The target is an HPt domain-containing protein from Clostridiaceae.

Target sequence: METVSCRYDIEGLAKDMEVDLTTISTLYSEYFLEMKENIYKSETLCAKEDYASLERIIHNIKGTSISLNIKDIYYTSLSLDNQLKNNKCEQATCGINTINELFNEAEKDIKEFFHQNGIEL

Starting binder, a 76-residue minibinder: MKPLERLKKLLREMAKVRQSGSPSPEVKAIAERFYRLYLRVWYRYKELGEESITEEDLERLERLLEEAERAMAEEQ

Modelled complex:
């Protein structure tokens, strides 16, 4: 029987944290809620040109994404965070849109992984 | 108990609270604060090693777990 592979190493994280999949799923569930809030806040802050506050949100996205092995969002937010720290803000809207697109795909893939393991997020 | 072992145990204990019933908005809010702090502590541990896990971090997580346990018990 073939298990469906996921782009993100969720099983490796569960092994590192020494918890089962049910437990690790609660971290991903909270990540989804926080990401939705942060993407909305990022869009609002970008529209206000409040790049200092935006940088703090992007920095948080970067940290929580790598904590959960969500590397594509991590690298995108790392790049955007570095741009914001260097006052290169002209690509901020594009960076936020990319993070949003990656998040929608990540949420779908991660929920499917857990669903196939008997866990509904 | 070593700091990393305490950290891992706290996650398991919060998971039990979350799974023991239908969490109220109050329990969910406490768990949200716990998980957000947990992920920051976990990230620092992965970057800097076990010494980055401070007693202050562990006490904060323990207090949030106790709050969640009390809130859950009062709902019964």
């Amino acid at each position: 029987m073939e298990t469906v592979s996921c782009r993100y190493d969720i099983e490796g994280l569960a092994k590192d944290m020494e918890v089962d999949l049910t437990t690790i799923s609660t971290l991903y569930s909270e990540y989804f809620l926080e990401m939705k809030e942060n993407i909305y806040k990022s869009e609002t802050l970008c529209a206000k040109e409040d790049y200092a506050s935006l940088e703090r949100i992007i920095h948080n996205i970067k940290g929580t994404s790598i904590s959960l092995n969500i590397k594509d969002i991590y690298y995108t937010s790392l790049s955007l965070d570095n741009q914001l720290k260097n006052n290169k803000c002209e690509q901020a809207t594009c960076g936020i849109n990319t993070i949003n697109e990656l998040f929608n795909e990540a949420e779908k893939d991660i929920k499917e992984f857990f669903h196939q393991n008997g866990i509904e997020l | 108990m070593k700091p990393l072992e305490r950290l891992k145990k706290l996650l398991r204990e919060m998971a039990k609270v979350r799974q023991s019933g239908s969490p109220s908005p109050e329990v969910k809010a406490i768990a949200e604060r716990f998980y957000r702090l947990y992920l920051r502590v976990w990230y620092r541990y992965k970057e800097l090693g076990e010494e980055s896990i401070t007693e202050e971090d562990l006490e904060r997580l323990e207090r949030l777990l106790e709050e969640a346990e009390r809130a859950m018990a009062e709902e019964q």

Every structure and every outcome described here was computed by a predictive model, and none has been tested in the laboratory.

### Variant 1: L11I/Q19Y

This variant changed two positions on the binder's first helix, and its predicted affinity was lower than that of the starting design. L11 had packed against the target's M17, V19, T23 and L27; I11 kept only L27. At the other position, Q19 had made little contact with T22 and T23, whereas Y19 hydrogen-bonded to S25 and packed against T26. The new tyrosine contacts evidently did not make up the difference. The narrower reach of isoleucine may have contributed, but the two swaps were made together, so neither can be blamed alone. The starting design remained the working design.

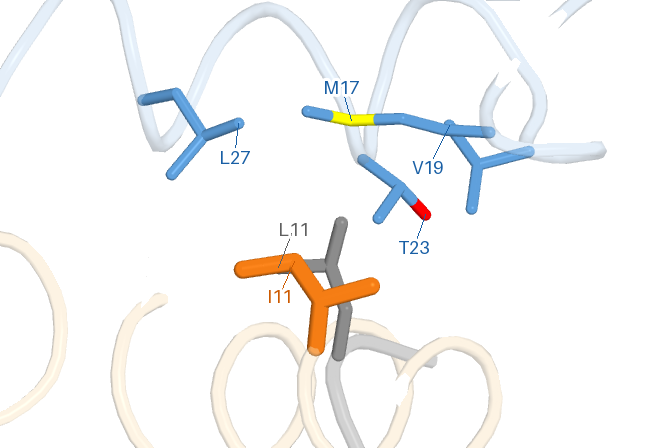
L11I in close-up, with the old side chain in gray, the new one in orange and the target's M17, V19, T23 and L27 in blue. Only one of the repeated predictions is pictured each time, with dashes for its possible hydrogen bonds; some don't hold up in repeat predictions, and the text doesn't count them.

### Variant 2: K46M

This swap, on the binder's second helix, left predicted binding essentially unchanged. K46 had formed a salt bridge with the target's D16. M46 gave that up and packed instead against I66 and S67, while the binder's R12 gained a side-chain hydrogen bond to the backbone of E18. A plausible reading is that the new nonpolar contact roughly paid for the lost charge pair. With no clear gain, the swap was not carried forward, and K46 stayed in the working design.

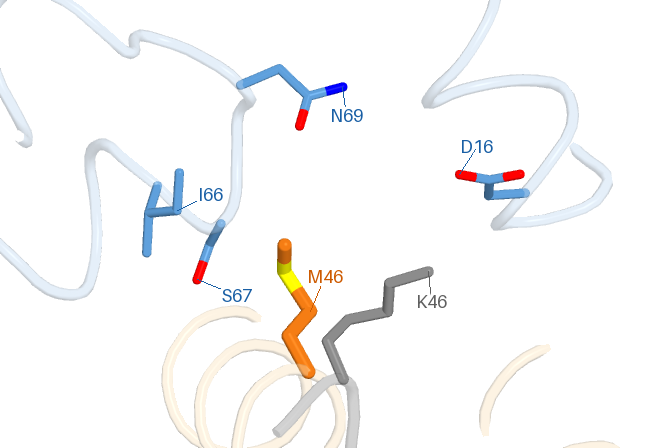
Close-up of K46M with the target's D16, I66, S67 and N69.

### Variant 3: W42R

Replacing this tryptophan on helix 2 was predicted to destabilize the complex strongly. W42 had packed against D16, M17 and S67 of the target. R42 made a side-chain hydrogen bond to the backbone of S67 but lost all of that packing. Contacts thinned nearby too: the binder's L11 no longer packed against V19, E32 against E30, or L39 against L27. The likely cause is the loss of a broad, largely nonpolar surface, which one hydrogen bond could not replace. The working design kept W42.

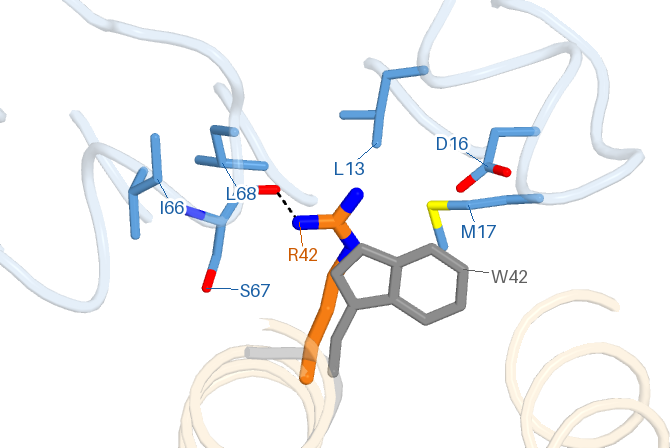
Close-up of W42R with the target's L13, D16, M17, I66, S67 and L68.

### Variant 4: E32S/K46M

This pair of helix 2 swaps was far superior to the starting design by the score, and it became the working design. E32 had sat close to two target residues of the same negative charge, E30 and E37. S32 hydrogen-bonded to E30 instead. M46 again exchanged the salt bridge with D16 for packing against I66 and S67. Elsewhere, R12 gained its hydrogen bond to the backbone of E18 and R36 packed against E30, though L39 lost its contacts with S67.

K46M alone had changed little, so the large gain seems to depend on E32S, probably through relief of charge repulsion. Because E32S was never tried alone, an effect of the combination cannot be excluded.

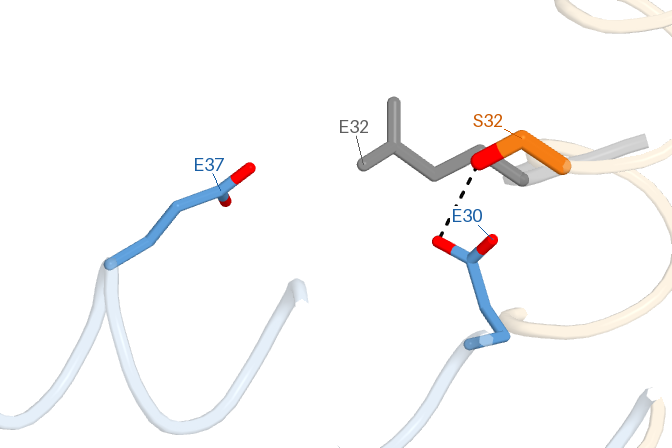
Close-up of E32S with the target's E30 and E37.

### Variant 5: K8Y

On helix 1, this swap was expected to reduce affinity by a large margin. K8 used its side chain to hydrogen-bond to the backbone of D16, packed against M17 and E18, and formed a salt bridge with E18. Y8 preserved the hydrogen bond and the packing, so the salt bridge was the one listed contact to disappear. Tyrosine carries no positive charge to offer E18, which probably explains at least part of the drop. K8 was retained.

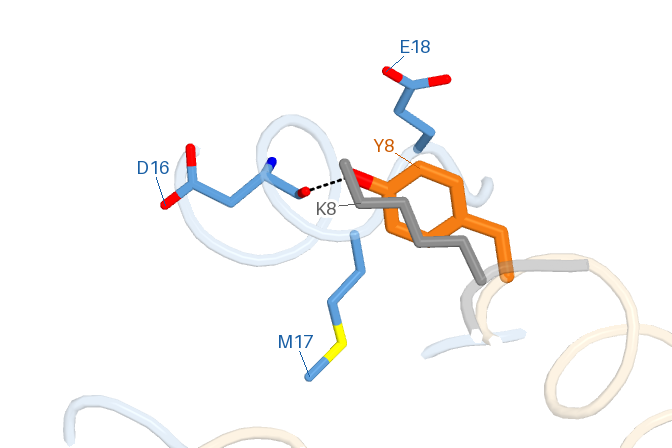
Close-up of K8Y with the target's D16, M17 and E18.

### Variant 6: M72L

Predicted binding was unchanged by this swap on helix 3. Neither M72 nor L72 held a steady contact with the target. Exchanging one nonpolar side chain for another away from the interface would be expected to matter little. The working design stayed as it was, with M72.

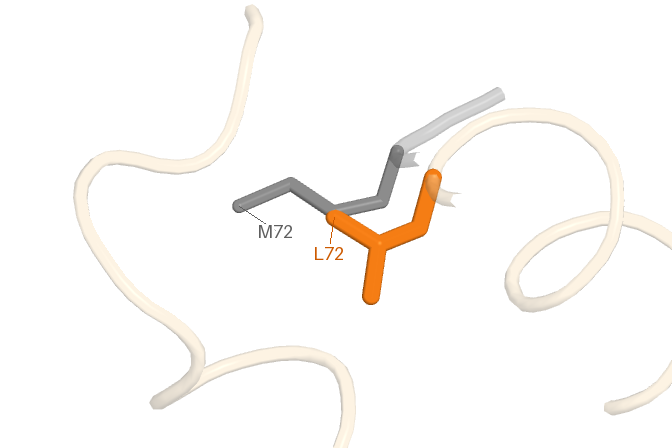
Close-up of M72L, where no target residue is close enough to be drawn.

### Variant 7: R36K

This swap kept the positive charge on helix 2, yet predicted affinity was lower. In the working design, R36 packed against the target's E30 and E34 and formed salt bridges with E30 and E37. K36 had only slight contact with E30 and E34, and both salt bridges were gone. Lysine's shorter, slimmer side chain may not engage this acidic patch as well as arginine does. R36 stayed.

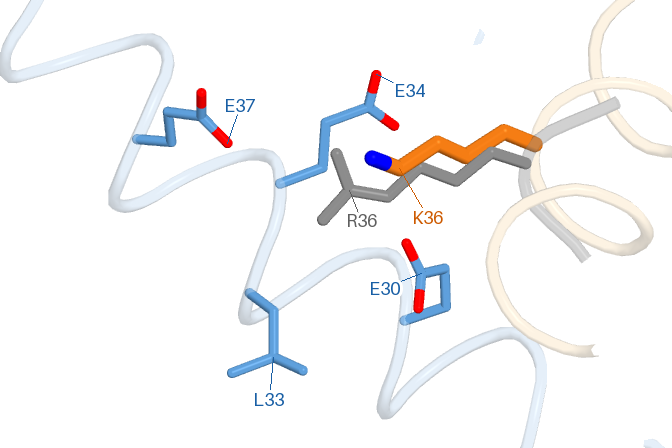
Close-up of R36K with the target's E30, L33, E34 and E37.

### Variant 8: S32M

Here the serine brought in earlier was exchanged for methionine, and the variant was inferior by the score. S32 had hydrogen-bonded to E30. M32 packed against that same glutamate but could not hydrogen-bond to it. A nonpolar side chain is probably a poor partner for a charged one, even when the two touch. The working design kept S32.

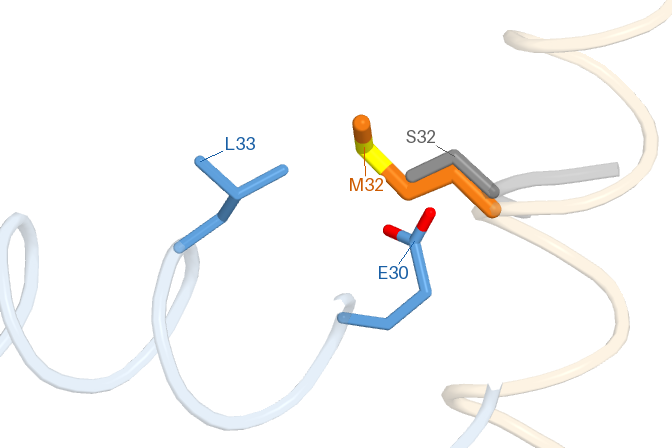
Close-up of S32M with the target's E30 and L33.

### Variant 9: S32H

Histidine at the same position was also predicted to destabilize the complex. The hydrogen bond from S32 to E30 vanished, and H32 made only marginal contact with E30 and E34. The neighboring R36 suffered as well, losing its packing against E30 and its salt bridges with E30 and E37. The larger ring may have disturbed that arginine, so the cost probably reached beyond position 32 itself. S32 was kept again.

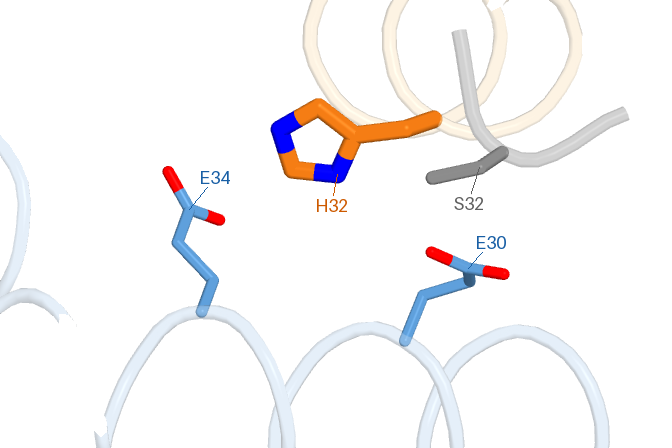
Close-up of S32H with the target's E30 and E34.

### Variant 10: R36Y

With tyrosine in place of R36, predicted affinity was much lower. The arginine's packing against E30 and E34 and its salt bridges with E30 and E37 were all lost. Y36 formed a hydrogen bond with N60 instead, and the binder's L39 gained packing against T64. These gains did not compensate, plausibly because an uncharged side chain cannot pair with the target's cluster of glutamates. R36 remained in the working design.

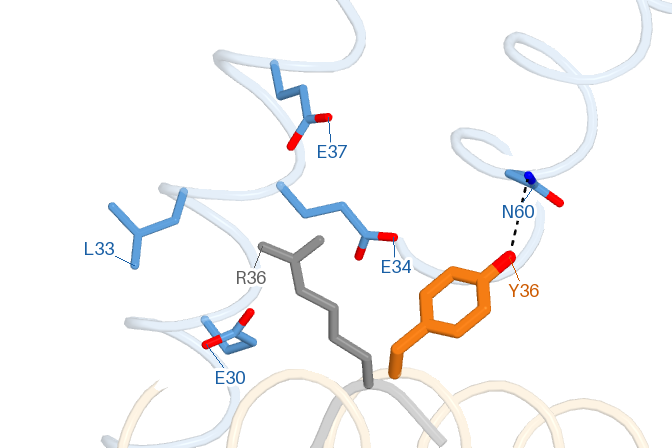
Close-up of R36Y with the target's E30, L33, E34, E37 and N60.

### Variant 11: Y43G

This swap removed an entire side chain from helix 2, and predicted binding improved. It was carried forward as the new working design. Y43 had packed against G63 and I66; G43 made only faint contact with G63, I66 and S67.

The gains lay elsewhere. L39 now packed against Y31 and T64, and the binder's E47 formed a salt bridge with K62. Against that, R12 lost its hydrogen bond to the backbone of E18, and Y38 its packing against M17. Removing the bulky ring may have let neighboring residues settle better. That is tentative, since glycine usually weakens a helix.

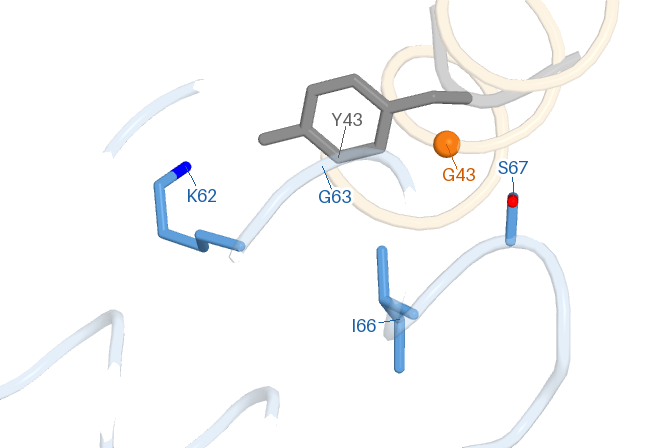
Close-up of Y43G with the target's K62, G63, I66 and S67.

### Variant 12: K8E/A15V

Two helix 1 positions changed together, and the result was expected to reduce affinity. E8 still packed against M17 and E18, but it lost the hydrogen bond to the backbone of D16 and replaced a salt bridge with E18 by a pairing of like charges. V15 packed against T23 just as A15 had. Y38 gained packing against L27, while L11 lost M17. Charge repulsion at position 8 is the likelier culprit, although the pairing of swaps leaves some doubt. Neither was carried forward.

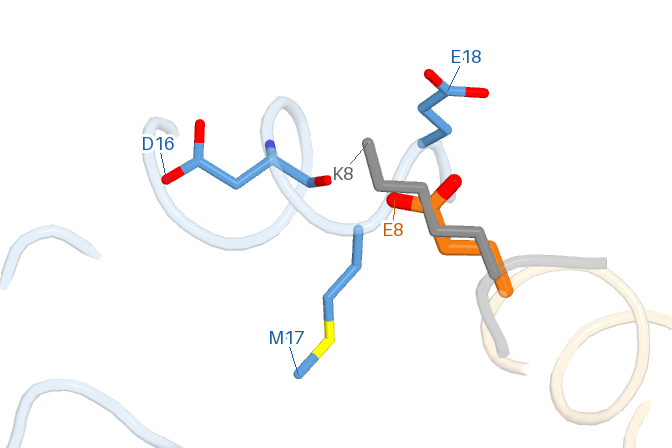
Close-up of K8E with the target's D16, M17 and E18.

### Variant 13: E5S

This helix 1 swap made no real difference to predicted affinity. E5 sat near the target's E18, a like-charged neighbor, and S5 had no steady contact with the target. Removing a possible repulsion might have been expected to help, but the contacts do not show why it did not. The working design kept E5.

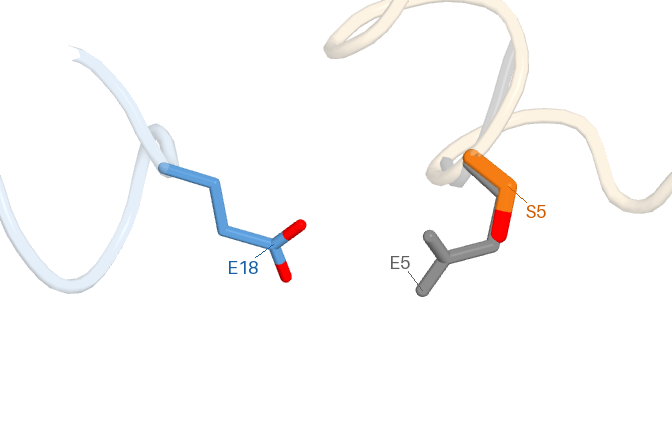
Close-up of E5S with the target's E18.

### Variant 14: S32R

Arginine at position 32 performed about as well as serine by the score. The hydrogen bond between S32 and E30 gave way to a salt bridge, with R32 also packing against the same glutamate. Both side chains offer E30 a favorable polar partner, which may be why the predictions barely separate them. S32 stayed in place.

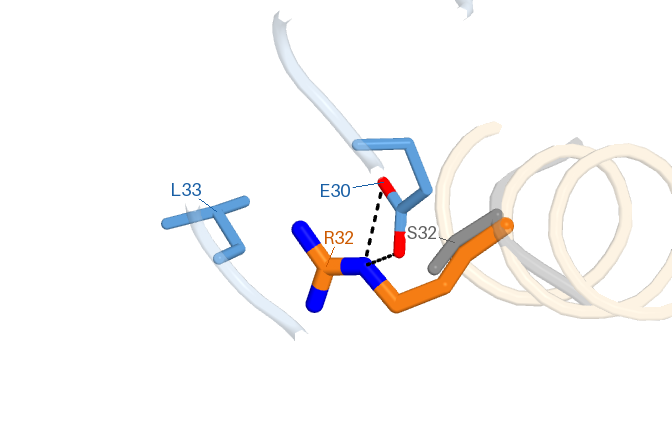
Close-up of S32R with the target's E30 and L33.

### Variant 15: L11Y

Predicted binding held level when L11 became tyrosine. Y11 kept the packing against V19, T23 and L27, lost M17, and added a side-chain hydrogen bond to the backbone of T23. Around it, R12 gained packing against V19, and Y38 against M17 and L27, while A15 lost T23 and L39 lost Y31. Tyrosine is large enough to cover most of the leucine's surface, so gains and losses may simply have balanced. L11 was retained.

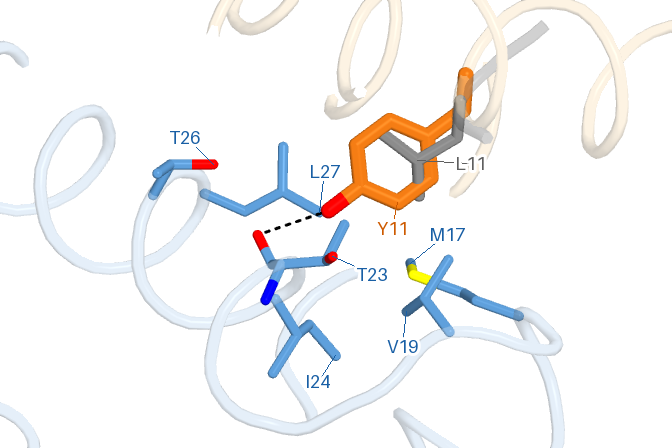
Close-up of L11Y with the target's M17, V19, T23, I24, T26 and L27.

### Variant 16: W42H

This swap returned to the tryptophan on helix 2, and predicted affinity was about the same. H42 lost the packing against D16 but kept it against M17 and S67, and it hydrogen-bonded to both the side chain and the backbone of S67. Q19 gained a hydrogen bond to T23, and Y38 packed against M17 and L27, while M46 lost S67. Histidine's aromatic ring probably preserved enough of the packing that arginine had given up here. W42 stayed in the working design.

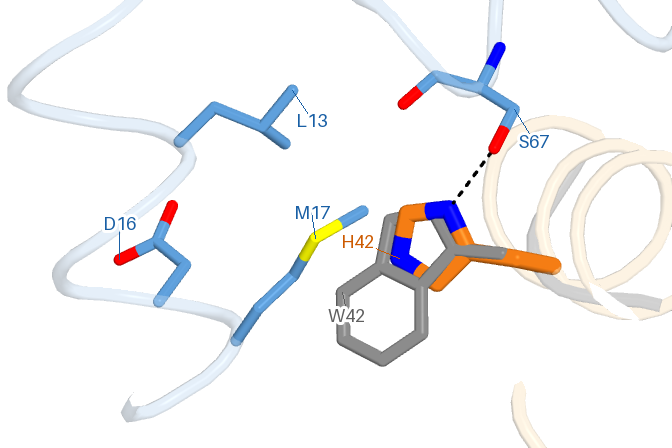
Close-up of W42H with the target's L13, D16, M17 and S67.

### Variant 17: E47I

Near the end of helix 2, this swap also left predicted binding unchanged. E47 had formed a salt bridge with K62, hydrogen-bonded to Y74, and packed against I66 and Y74. I47 retained only the packing against I66. Isoleucine's nonpolar surface suits I66, which may have offset the lost polar contacts. The swap was not carried forward.

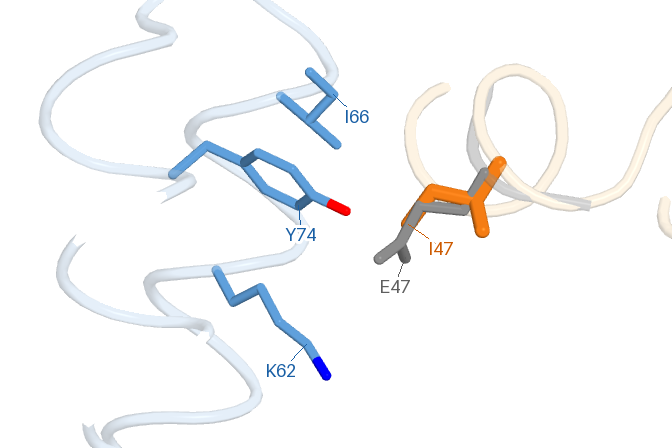
Close-up of E47I with the target's K62, I66 and Y74.

### The final design

The best design overall is the Y43G variant, which carries E32S, K46M and Y43G relative to the start. It is predicted to bind far better than the starting design.

Final binder: MKPLERLKKLLREMAKVRQSGSPSPEVKAIASRFYRLYLRVWGRYMELGEESITEEDLERLERLLEEAERAMAEEQ

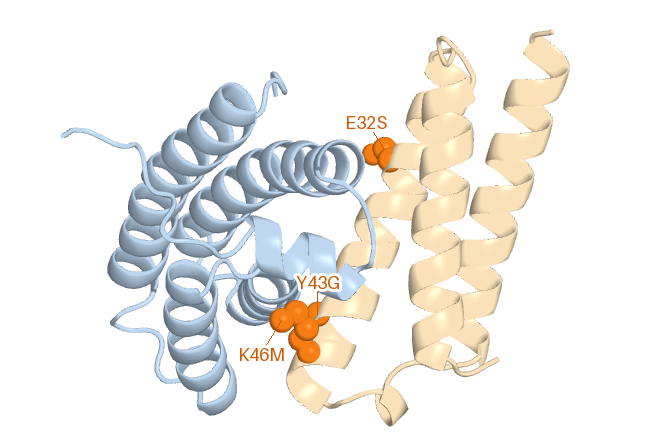
The whole final complex, with the target in pale blue, the binder in pale orange and the side chains that differ from the start as orange spheres.

### What this target wants from a binder

The predictions favor a binder that answers the target's acidic surface with well-placed positive or polar groups. Position 36 faces E30, E34 and E37, and arginine was preferred there over lysine and, by a wider margin, tyrosine. Position 32 meets E30 and favored serine or arginine. Methionine and histidine fared worse, and glutamate is best avoided, though its replacement was tested only alongside K46M. At position 8, lysine suits E18 and the backbone of D16. Losing its charge was costly, and reversing it also looked unfavorable, with some doubt because A15V came along.

Between these charged contacts, the predictions favor nonpolar and aromatic surface. Position 42 needs a ring that packs against M17 and S67: tryptophan and histidine scored alike, while arginine did badly. Position 11 accepts leucine or tyrosine over V19, T23 and L27; isoleucine looks doubtful, but it was tried only with Q19Y.

Other positions are more forgiving. Lysine and methionine were equivalent at 46 in the starting design, as were glutamate and isoleucine at 47 later on. At position 43, glycine was favored over tyrosine, a reminder that filling every space is not always an advantage.